# Questions for a minibinder against YtxJ

The target is the bacillithiol system redox-active protein YtxJ, from bacteria.

Target sequence: MFWSKQKKSDFNWNYLKSIDDFNSAVEASFSADILLFKHSTRCSISTLAKSRIENSWKTSLSIKPYLIDVLNFREISNEIAHRFDVVHESPQVLVISSNKCLGYLSHSAIEMDEIEVIING

Starting binder, an 81-residue minibinder: QLEQRLAELRAKQNSPGGLSEAERREYRRLRRKQAEENMQEYMQEYARRERQAGGSKKSKKKIKAAARTFQQILAALYAYD

Predicted starting complex, target first:
Amino acid sequence: MFWSKQKKSDFNWNYLKSIDDFNSAVEASFSADILLFKHSTRCSISTLAKSRIENSWKTSLSIKPYLIDVLNFREISNEIAHRFDVVHESPQVLVISSNKCLGYLSHSAIEMDEIEVIING
Amino acid sequence: QLEQRLAELRAKQNSPGGLSEAERREYRRLRRKQAEENMQEYMQEYARRERQAGGSKKSKKKIKAAARTFQQILAALYAYD
């Protein structure tokens, strides 16, 4: 299925604000892959990474994007690191499929093309 | 063995030749099997954490709701075949 593209206005993050929200996102990963983005709102590298994802987002991928504000929700950030055994970094993206981390990218490595490599396997 | 075979197929998928049609079918089949096993593992851990957090009537309702959700997901995965 091919969707008509629109710029940034069609892209929306699903914000995780509780452990229950995180558990629901992991449950959703059994139906479609998910992207977990650890974002630091006071870090320019993180803001740049966020913009790269938003500007290059491809709806054809059928992947659900979730954002974790690591400054305000450290408990969720720690749970992600523990659950998937990935050392916490910020900014960081993790691609999750059926409760398993397929791969992750940190800092300046976060680019949509690299995320697509992880998703496609 | 499942994870090992999946890793082999994923690595081959990323190589210049890619996967053959038969290998793509095998990869999808193994991915579904892994998803089923991972759901069981997830539910065991979810139930453990909910009991550790209090083991209340709310926790039991949450565990049952999650189990029903996974039954629906599994049914959908097999119906696609």

Both the structures and the outcomes here are computed, not measured: each mutation's effect comes from comparing how a structure prediction model rates the interface with and without it.

## 1. R31Y + A66Y + F70R

Is the R31Y + A66Y + F70R variant predicted to bind the target worse than the running best, which here is the starting binder?

Yes, worse. In the running best, the binder's R31, on helix 2, hydrogen-bonds to target S97. On helix 3, A66 only grazes target E27, while F70 lies against target E27 and F30. The variant's own placement is too uncertain to say what the new side chains touch. One plausible cost is swapping the aromatic F70 for a charged arginine beside the greasy F30, but the three mutations come together and none can be singled out. The starting binder carries forward.

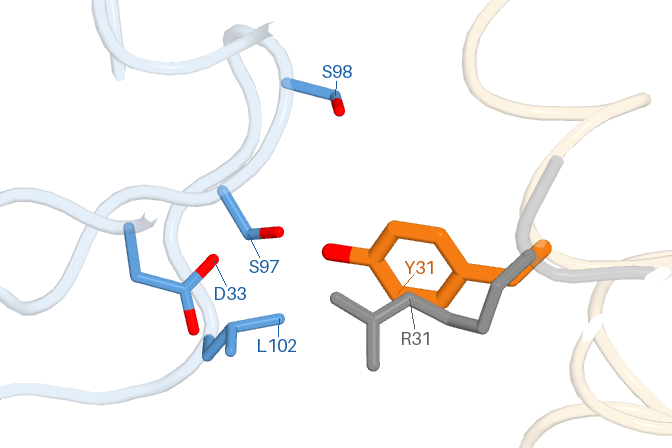
Close-up of R31Y, with the variant laid onto the earlier design's pose: the old side chain is gray, the new one orange, and target residues D33, S97, S98 and L102 are blue. In every panel, a dashed line is a polar contact in that particular model; a bond that most other predictions lack is treated as absent in the text.

## 2. R49Y

How would R49Y change the predicted interaction with the target?

It would weaken it. R49 sits on the binder's helix 2, close to target R83, so two positive charges are neighbors. Tyrosine removes that clash of charge, yet the variant is still predicted to be worse, and its pose is not settled enough to show what Y49 does instead. The known contacts don't explain the loss; they only suggest that relieving the like charge is not enough to pay for losing the arginine. R49 stays.

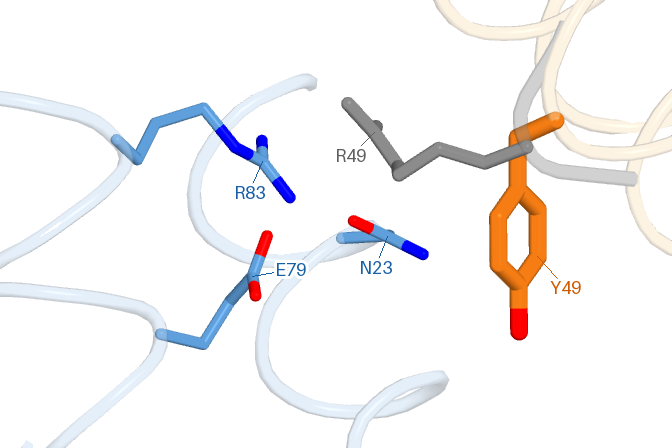
Close-up of R49Y, with the variant laid onto the earlier design's pose and target residues N23, E79 and R83 drawn.

## 3. L77M

How would L77M change the binder's predicted engagement with the target?

It strengthens engagement. L77, near the end of the binder's helix 3, has no lasting contact with the target. M77 just reaches target F30, and only lightly. Methionine is long, flexible and nonpolar, so a likely reason for the gain is a little extra greasy contact with that aromatic ring. The touch is faint, so this explanation is tentative. L77M joins the running best.

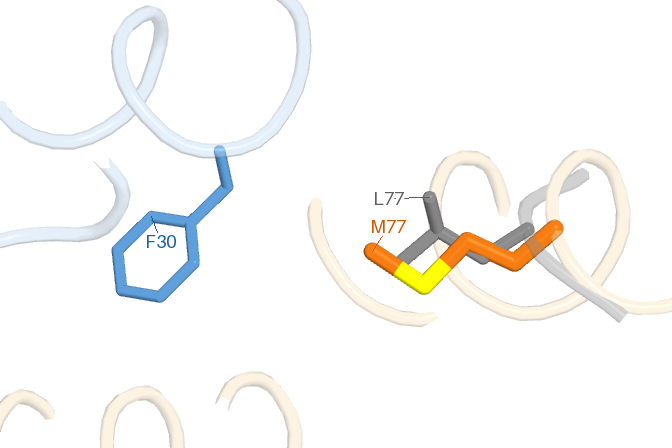
Close-up of L77M, with target residue F30 drawn.

## 4. N38L + Y42F + F70Q

Is the N38L + Y42F + F70Q variant predicted to bind the target worse?

Yes, and by a large margin. On the binder's helix 2, N38 hydrogen-bonds to the backbone of target S98 and rests against F30 and K100. Y42 hydrogen-bonds to target E27 and to the backbone of N23, with its ring against V26, E27 and N99. F70, on helix 3, covers E27 and F30. Leucine and phenylalanine cannot make the side-chain hydrogen bonds of N38 and Y42, which may be much of the cost. The variant's pose is unsure and the mutations are not separated, so the blame stays shared. The running best is unchanged.

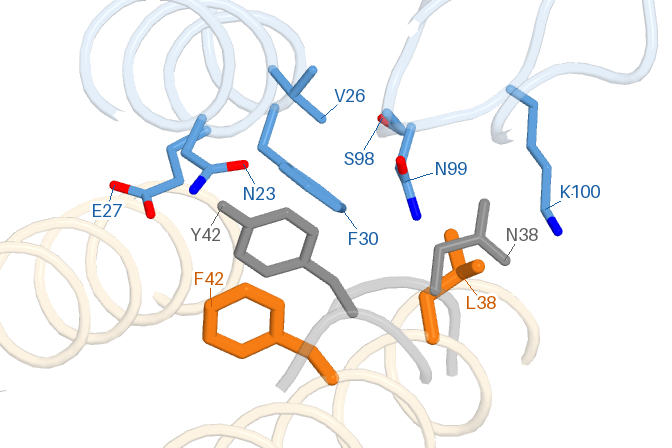
Close-up of N38L and Y42F, with the variant laid onto the earlier design's pose and target residues N23, V26, E27, F30, S98, N99 and K100 drawn.

## 5. M39I

How would M39I change the predicted interaction with the target?

It would weaken it greatly. M39, on the binder's helix 2, lies against target F30. Isoleucine is also nonpolar, so greasiness alone cannot be what matters here. The likelier difference is shape: isoleucine is shorter and branches close to the backbone, where methionine is long and flexible. What I39 touches cannot be read from the variant's uncertain pose. M39 remains in the running best.

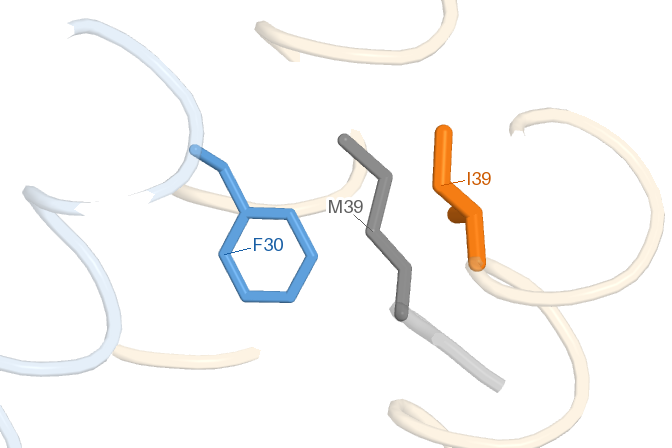
Close-up of M39I, with the variant laid onto the earlier design's pose and target residue F30 drawn.

## 6. Q52R

How would Q52R change the binder's predicted engagement with the target?

It strengthens engagement. Yet Q52, toward the end of the binder's helix 2, has no lasting contact with the target, and neither does R52. The mutation adds a positive charge, but no target partner for it appears, so the contacts leave the gain unexplained. Q52R is carried forward all the same.

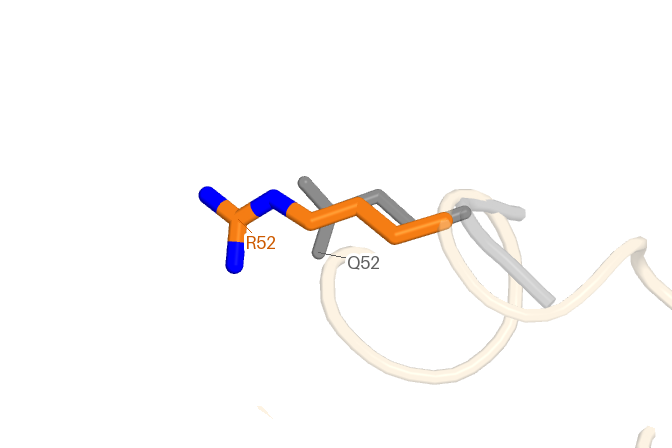
Close-up of Q52R, with no target residue close enough to be drawn.

## 7. E45Q + T69R + F70M

Is the E45Q + T69R + F70M variant predicted to bind the target worse?

No, better. E45, on the binder's helix 2, and T69, on helix 3, have no lasting target contact beforehand. Afterward, Q45 hydrogen-bonds to target N99 and rests against R83, while R69 forms a salt bridge with target E27. M70 keeps the contact with E27 and F30 that F70 had. Nearby, the unmutated R49 shifts from crowding R83 to pairing with target E75. The new pairings of opposite charge probably help, though the three mutations are not tested apart. All three enter the running best.

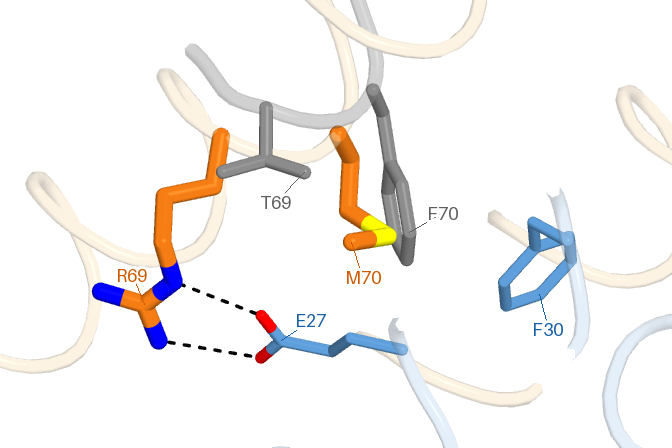
Close-up of T69R and F70M, with target residues E27 and F30 drawn.

## 8. G17E

How would G17E change the predicted interaction with the target?

It likely wouldn't change it. G17 lies in the loop between the binder's helices 1 and 2, away from the target, and E17 finds no target contact either. A side chain that meets nothing on the target has little obvious way to alter binding. The running best keeps G17.

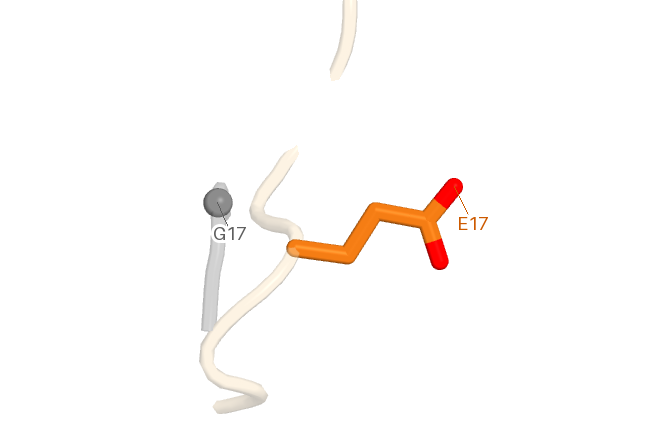
Close-up of G17E, with the old binder laid onto the new pose and no target residue close enough to be drawn.

## 9. Q40P

How would Q40P change the binder's predicted engagement with the target?

It strengthens engagement. This is surprising, because residue 40 is in the middle of the binder's helix 2 and proline usually disturbs a helix. Neither Q40 nor P40 has a lasting target contact. Elsewhere, Q34 gains a hydrogen bond to target S97 and I73 comes to rest against E27, while N38 loses its contact with F30. These small shifts don't clearly account for the gain, so it deserves caution. Q40P joins the running best.

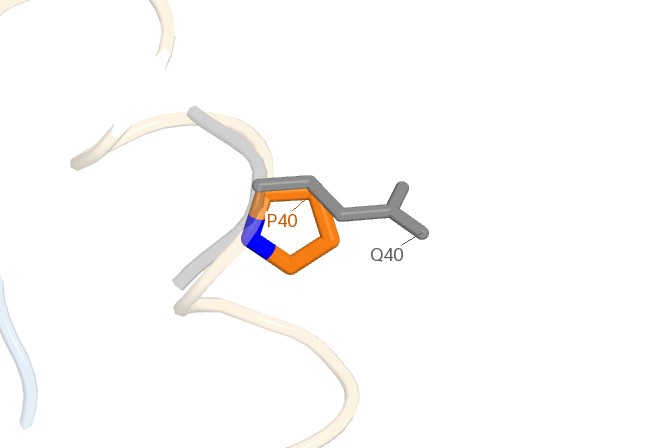
Close-up of Q40P, with no target residue close enough to be drawn.

## 10. R48E

Is the R48E variant predicted to bind the target worse?

No, about equally. R48 is on the binder's helix 2 but has no lasting target contact, and E48 has none either. Even a full reversal of charge seems to matter little where no target residue is near. Small changes appear elsewhere: R49 now touches target E79, and N14 no longer touches L61. The running best keeps R48.

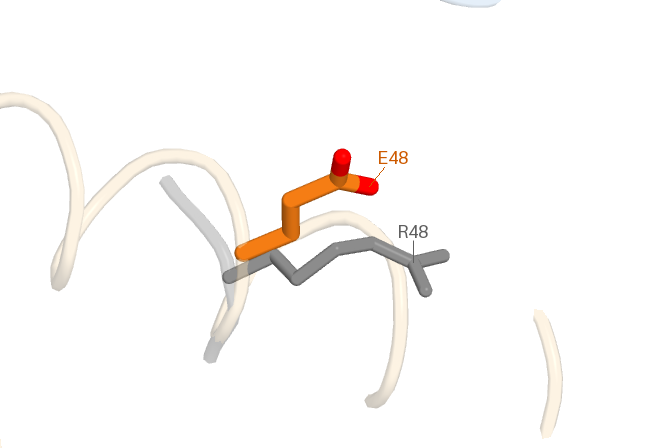
Close-up of R48E, with no target residue close enough to be drawn.

## 11. Q34L

How would Q34L change the predicted interaction with the target?

It likely wouldn't change it. Q34, on the binder's helix 2, hydrogen-bonds to target S97 and S98 and also lies against S98. Leucine cannot make those hydrogen bonds, but L34 stays against S98. That retained contact may offset the loss, even though N38 also gives up its contact with S98. The running best keeps Q34.

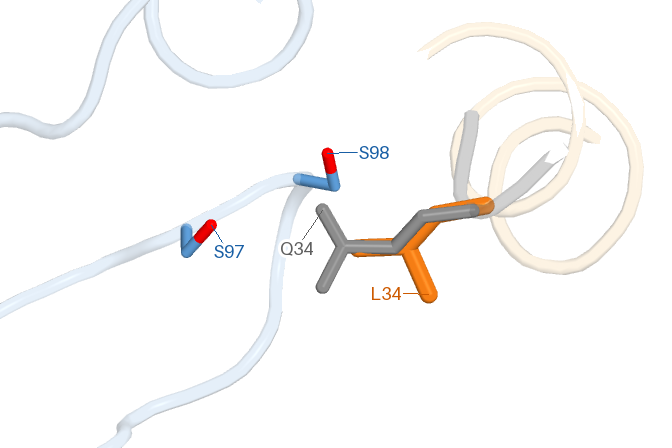
Close-up of Q34L, with target residues S97 and S98 drawn.

## 12. G17E, on the updated binder

How would G17E change the binder's predicted engagement with the target, now that the running best carries P40?

It leaves engagement unchanged. As before, neither the loop's G17 nor its replacement E17 has a lasting target contact. The same answer on a slightly different binder suggests that this spot tolerates a negative charge without profiting from it. G17 stays.

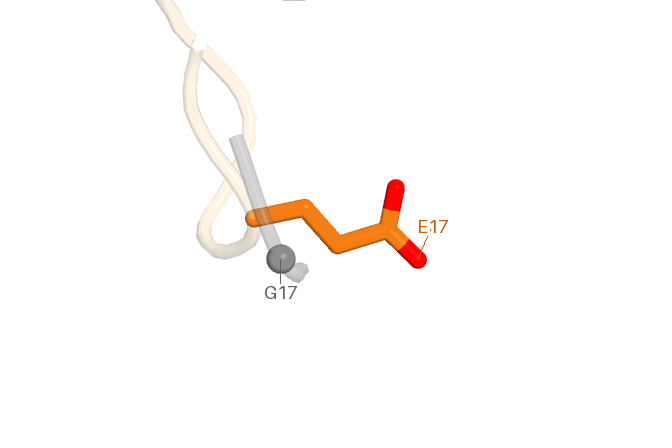
Close-up of G17E, with no target residue close enough to be drawn.

## 13. R10N + Q34E + A35L

Is the R10N + Q34E + A35L variant predicted to bind the target worse?

Yes, far worse. R10, on the binder's helix 1, forms a salt bridge with target D33 and rests against I119. On helix 2, Q34 hydrogen-bonds to S97 and S98, while A35 just brushes F30 and S98. Asparagine has no charge to pair with D33, which is one likely cost. The new pose is unclear, however, and the bulkier L35 or the charged E34 could be equally to blame. The running best stands.

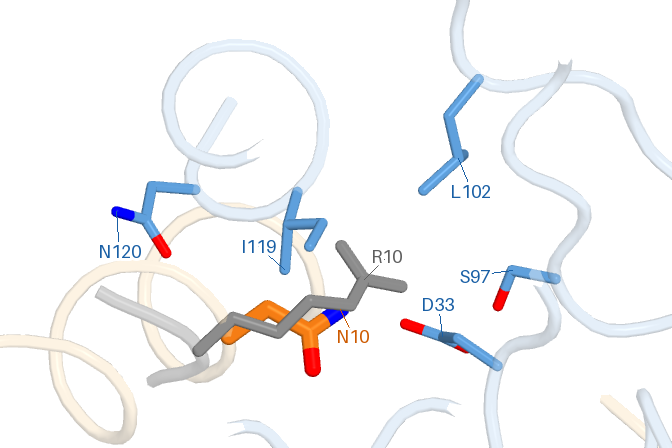
Close-up of R10N, with the variant laid onto the earlier design's pose and target residues D33, S97, L102, I119 and N120 drawn.

## 14. R10M + Y42R + R49E

How would R10M + Y42R + R49E change the predicted interaction with the target?

It would weaken it greatly. R10 pairs with target D33, and R49 pairs with target E75 and E79 while touching I19. Between them on helix 2, Y42 hydrogen-bonds to E27 and the backbone of N23, and lies against V26, E27, F30 and N99. The variant removes one positive charge and sets a negative one near two target glutamates, which probably repels. No confident new contacts emerge, and the three effects cannot be divided. The running best is unchanged.

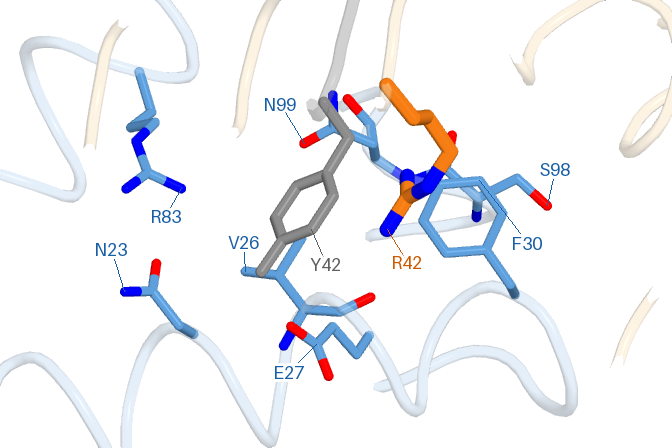
Close-up of Y42R, with the variant laid onto the earlier design's pose and target residues N23, V26, E27, F30, R83, S98 and N99 drawn.

## 15. Q44R

How would Q44R change the binder's predicted engagement with the target?

It leaves engagement unchanged. Q44 is on the binder's helix 2 without a lasting target contact, and R44 gains none. The neighboring E41 does lose its salt bridge with target K100, yet the prediction hardly moves, which hints that this pairing is not decisive on its own. Q44 stays.

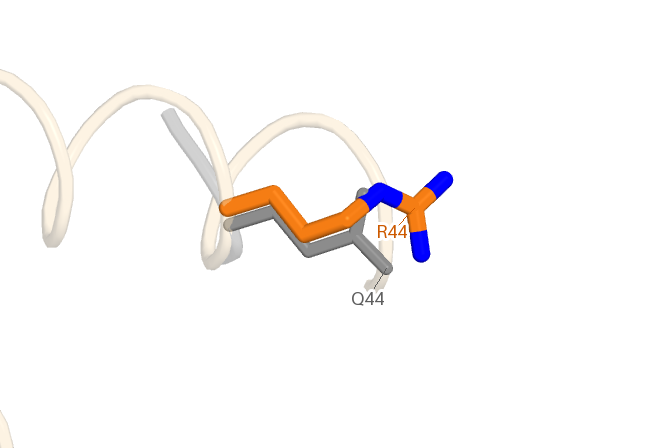
Close-up of Q44R, with no target residue close enough to be drawn.

## 16. K62Y

Is the K62Y variant predicted to bind the target worse?

Yes, far worse. K62, on the binder's helix 3, forms a salt bridge with target D20. Y62 has no positive charge to offer and makes no lasting target contact, so losing that pairing is the likeliest cause. The harm spreads as well: Q34 loses its hydrogen bond to S97, and N38 its contact with S98. K62 remains.

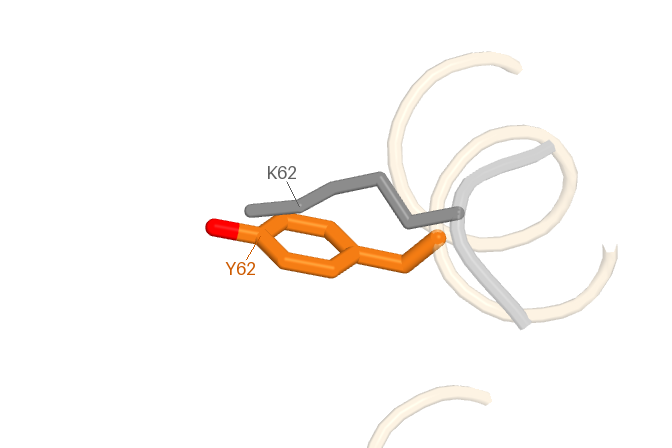
Close-up of K62Y, with the old binder laid onto the new pose and no target residue close enough to be drawn.

## 17. P40K + Y46V + S59A

How would P40K + Y46V + S59A change the predicted interaction with the target?

It would weaken it. Y46, on the binder's helix 2, rests against target N23, while V46 only skims N23 and R83. Valine is much smaller than tyrosine, so lost contact area is a plausible reason. Residues 40 and 59 have no lasting target contact before or after, but P40K also removes the proline gained earlier, so Y46V cannot take all the blame. R31 also loses a hydrogen bond to the backbone of S29. The running best stays.

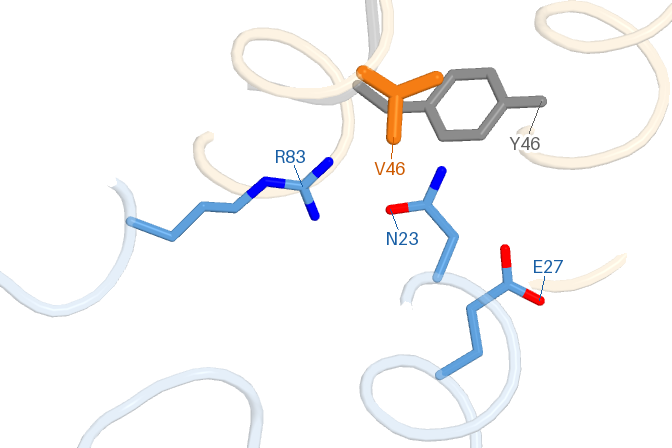
Close-up of Y46V, with target residues N23, E27 and R83 drawn.

## 18. E21A + Q34L + K61Q

How would E21A + Q34L + K61Q change the binder's predicted engagement with the target?

It leaves engagement unchanged. E21, on helix 2, and K61, on helix 3, have no lasting target contact, and their replacements have none. Q34 again gives up its hydrogen bonds to target S97 and S98, and L34 again stays against S98. This fits the result for Q34L alone: the retained contact may compensate. The running best is kept.

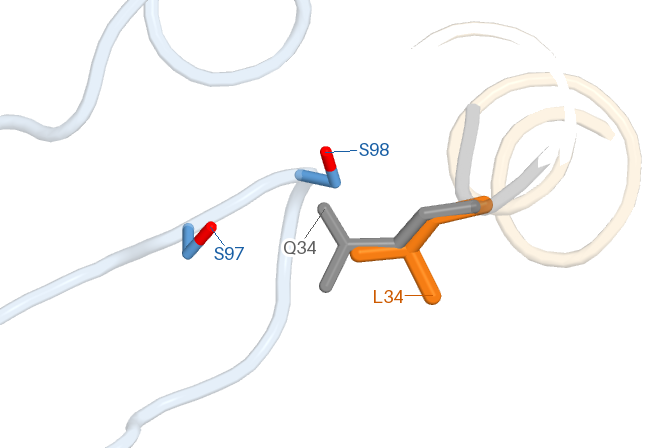
Close-up of Q34L, with target residues S97 and S98 drawn.

## 19. A35G

Is the A35G variant predicted to bind the target worse?

No, about equally. A35, on the binder's helix 2, only brushes target F30 and S98, and G35 does the same. The change in size is tiny, which may be why little happens. M39 does lose its contact with F30, and R49 its salt bridge with E79, without a matching drop in the prediction. The running best keeps A35.

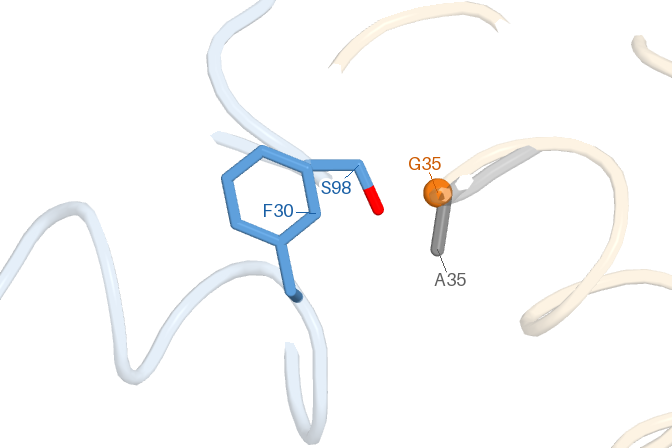
Close-up of A35G, with target residues F30 and S98 drawn.

## The overall best

The best design is the one that carries L77M, Q52R, E45Q, T69R, F70M and Q40P together. It is predicted to bind far better than the starting binder, and its modelled interface is confident.

Final binder: QLEQRLAELRAKQNSPGGLSEAERREYRRLRRKQAEENMPEYMQQYARRERRAGGSKKSKKKIKAAARRMQQILAAMYAYD

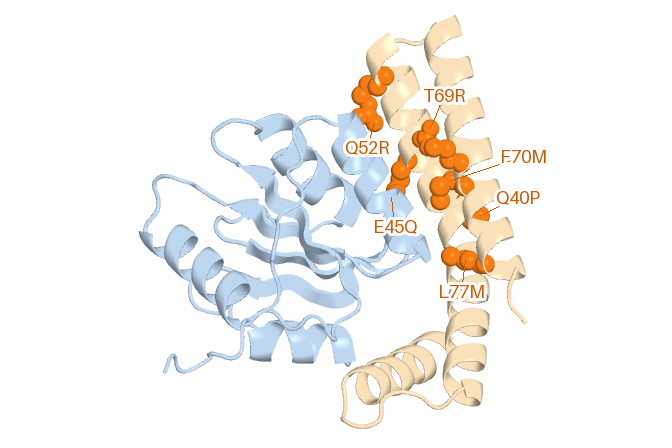
The whole final complex, with the target pale blue, the binder pale orange, and the side chains that differ from the start shown as orange spheres.

## What does this target want from a binder?

The predictions favor positive charge opposite the target's scattered acids. K62 facing D20 has the clearest support, since K62Y alone is far worse. R10 facing D33, R49 facing E75 and E79, and R69 facing E27 fit the same pattern, but R10 and R69 are tested only alongside other mutations. R49Y alone is worse, although the contacts at that point don't show why.

Around F30, the predictions favor long, flexible, nonpolar side chains. M39 is sensitive to shape, as M39I shows, and M77 helps where L77 does less. M70 works in a winning combination, while arginine and glutamine at 70 appear only in losing ones.

In the middle of helix 2, it seems wise to keep Y42, with its ring and its hydrogen bonds to E27 and N23, and N38, which hydrogen-bonds to the backbone of S98. Y46 probably earns its place by size. The evidence for all three comes from combined mutations. Position 34 is more forgiving: glutamine and leucine are predicted to do about equally well.

What to avoid is removing a positive charge that faces an acid, placing a negative one near E75 and E79, or trimming side chains that cover N23 and F30. Positions away from the target, such as 17, 44 and 48, mostly change little. Q52R and Q40P are exceptions whose predicted gains the contacts don't explain, so they are weaker guides for other designs.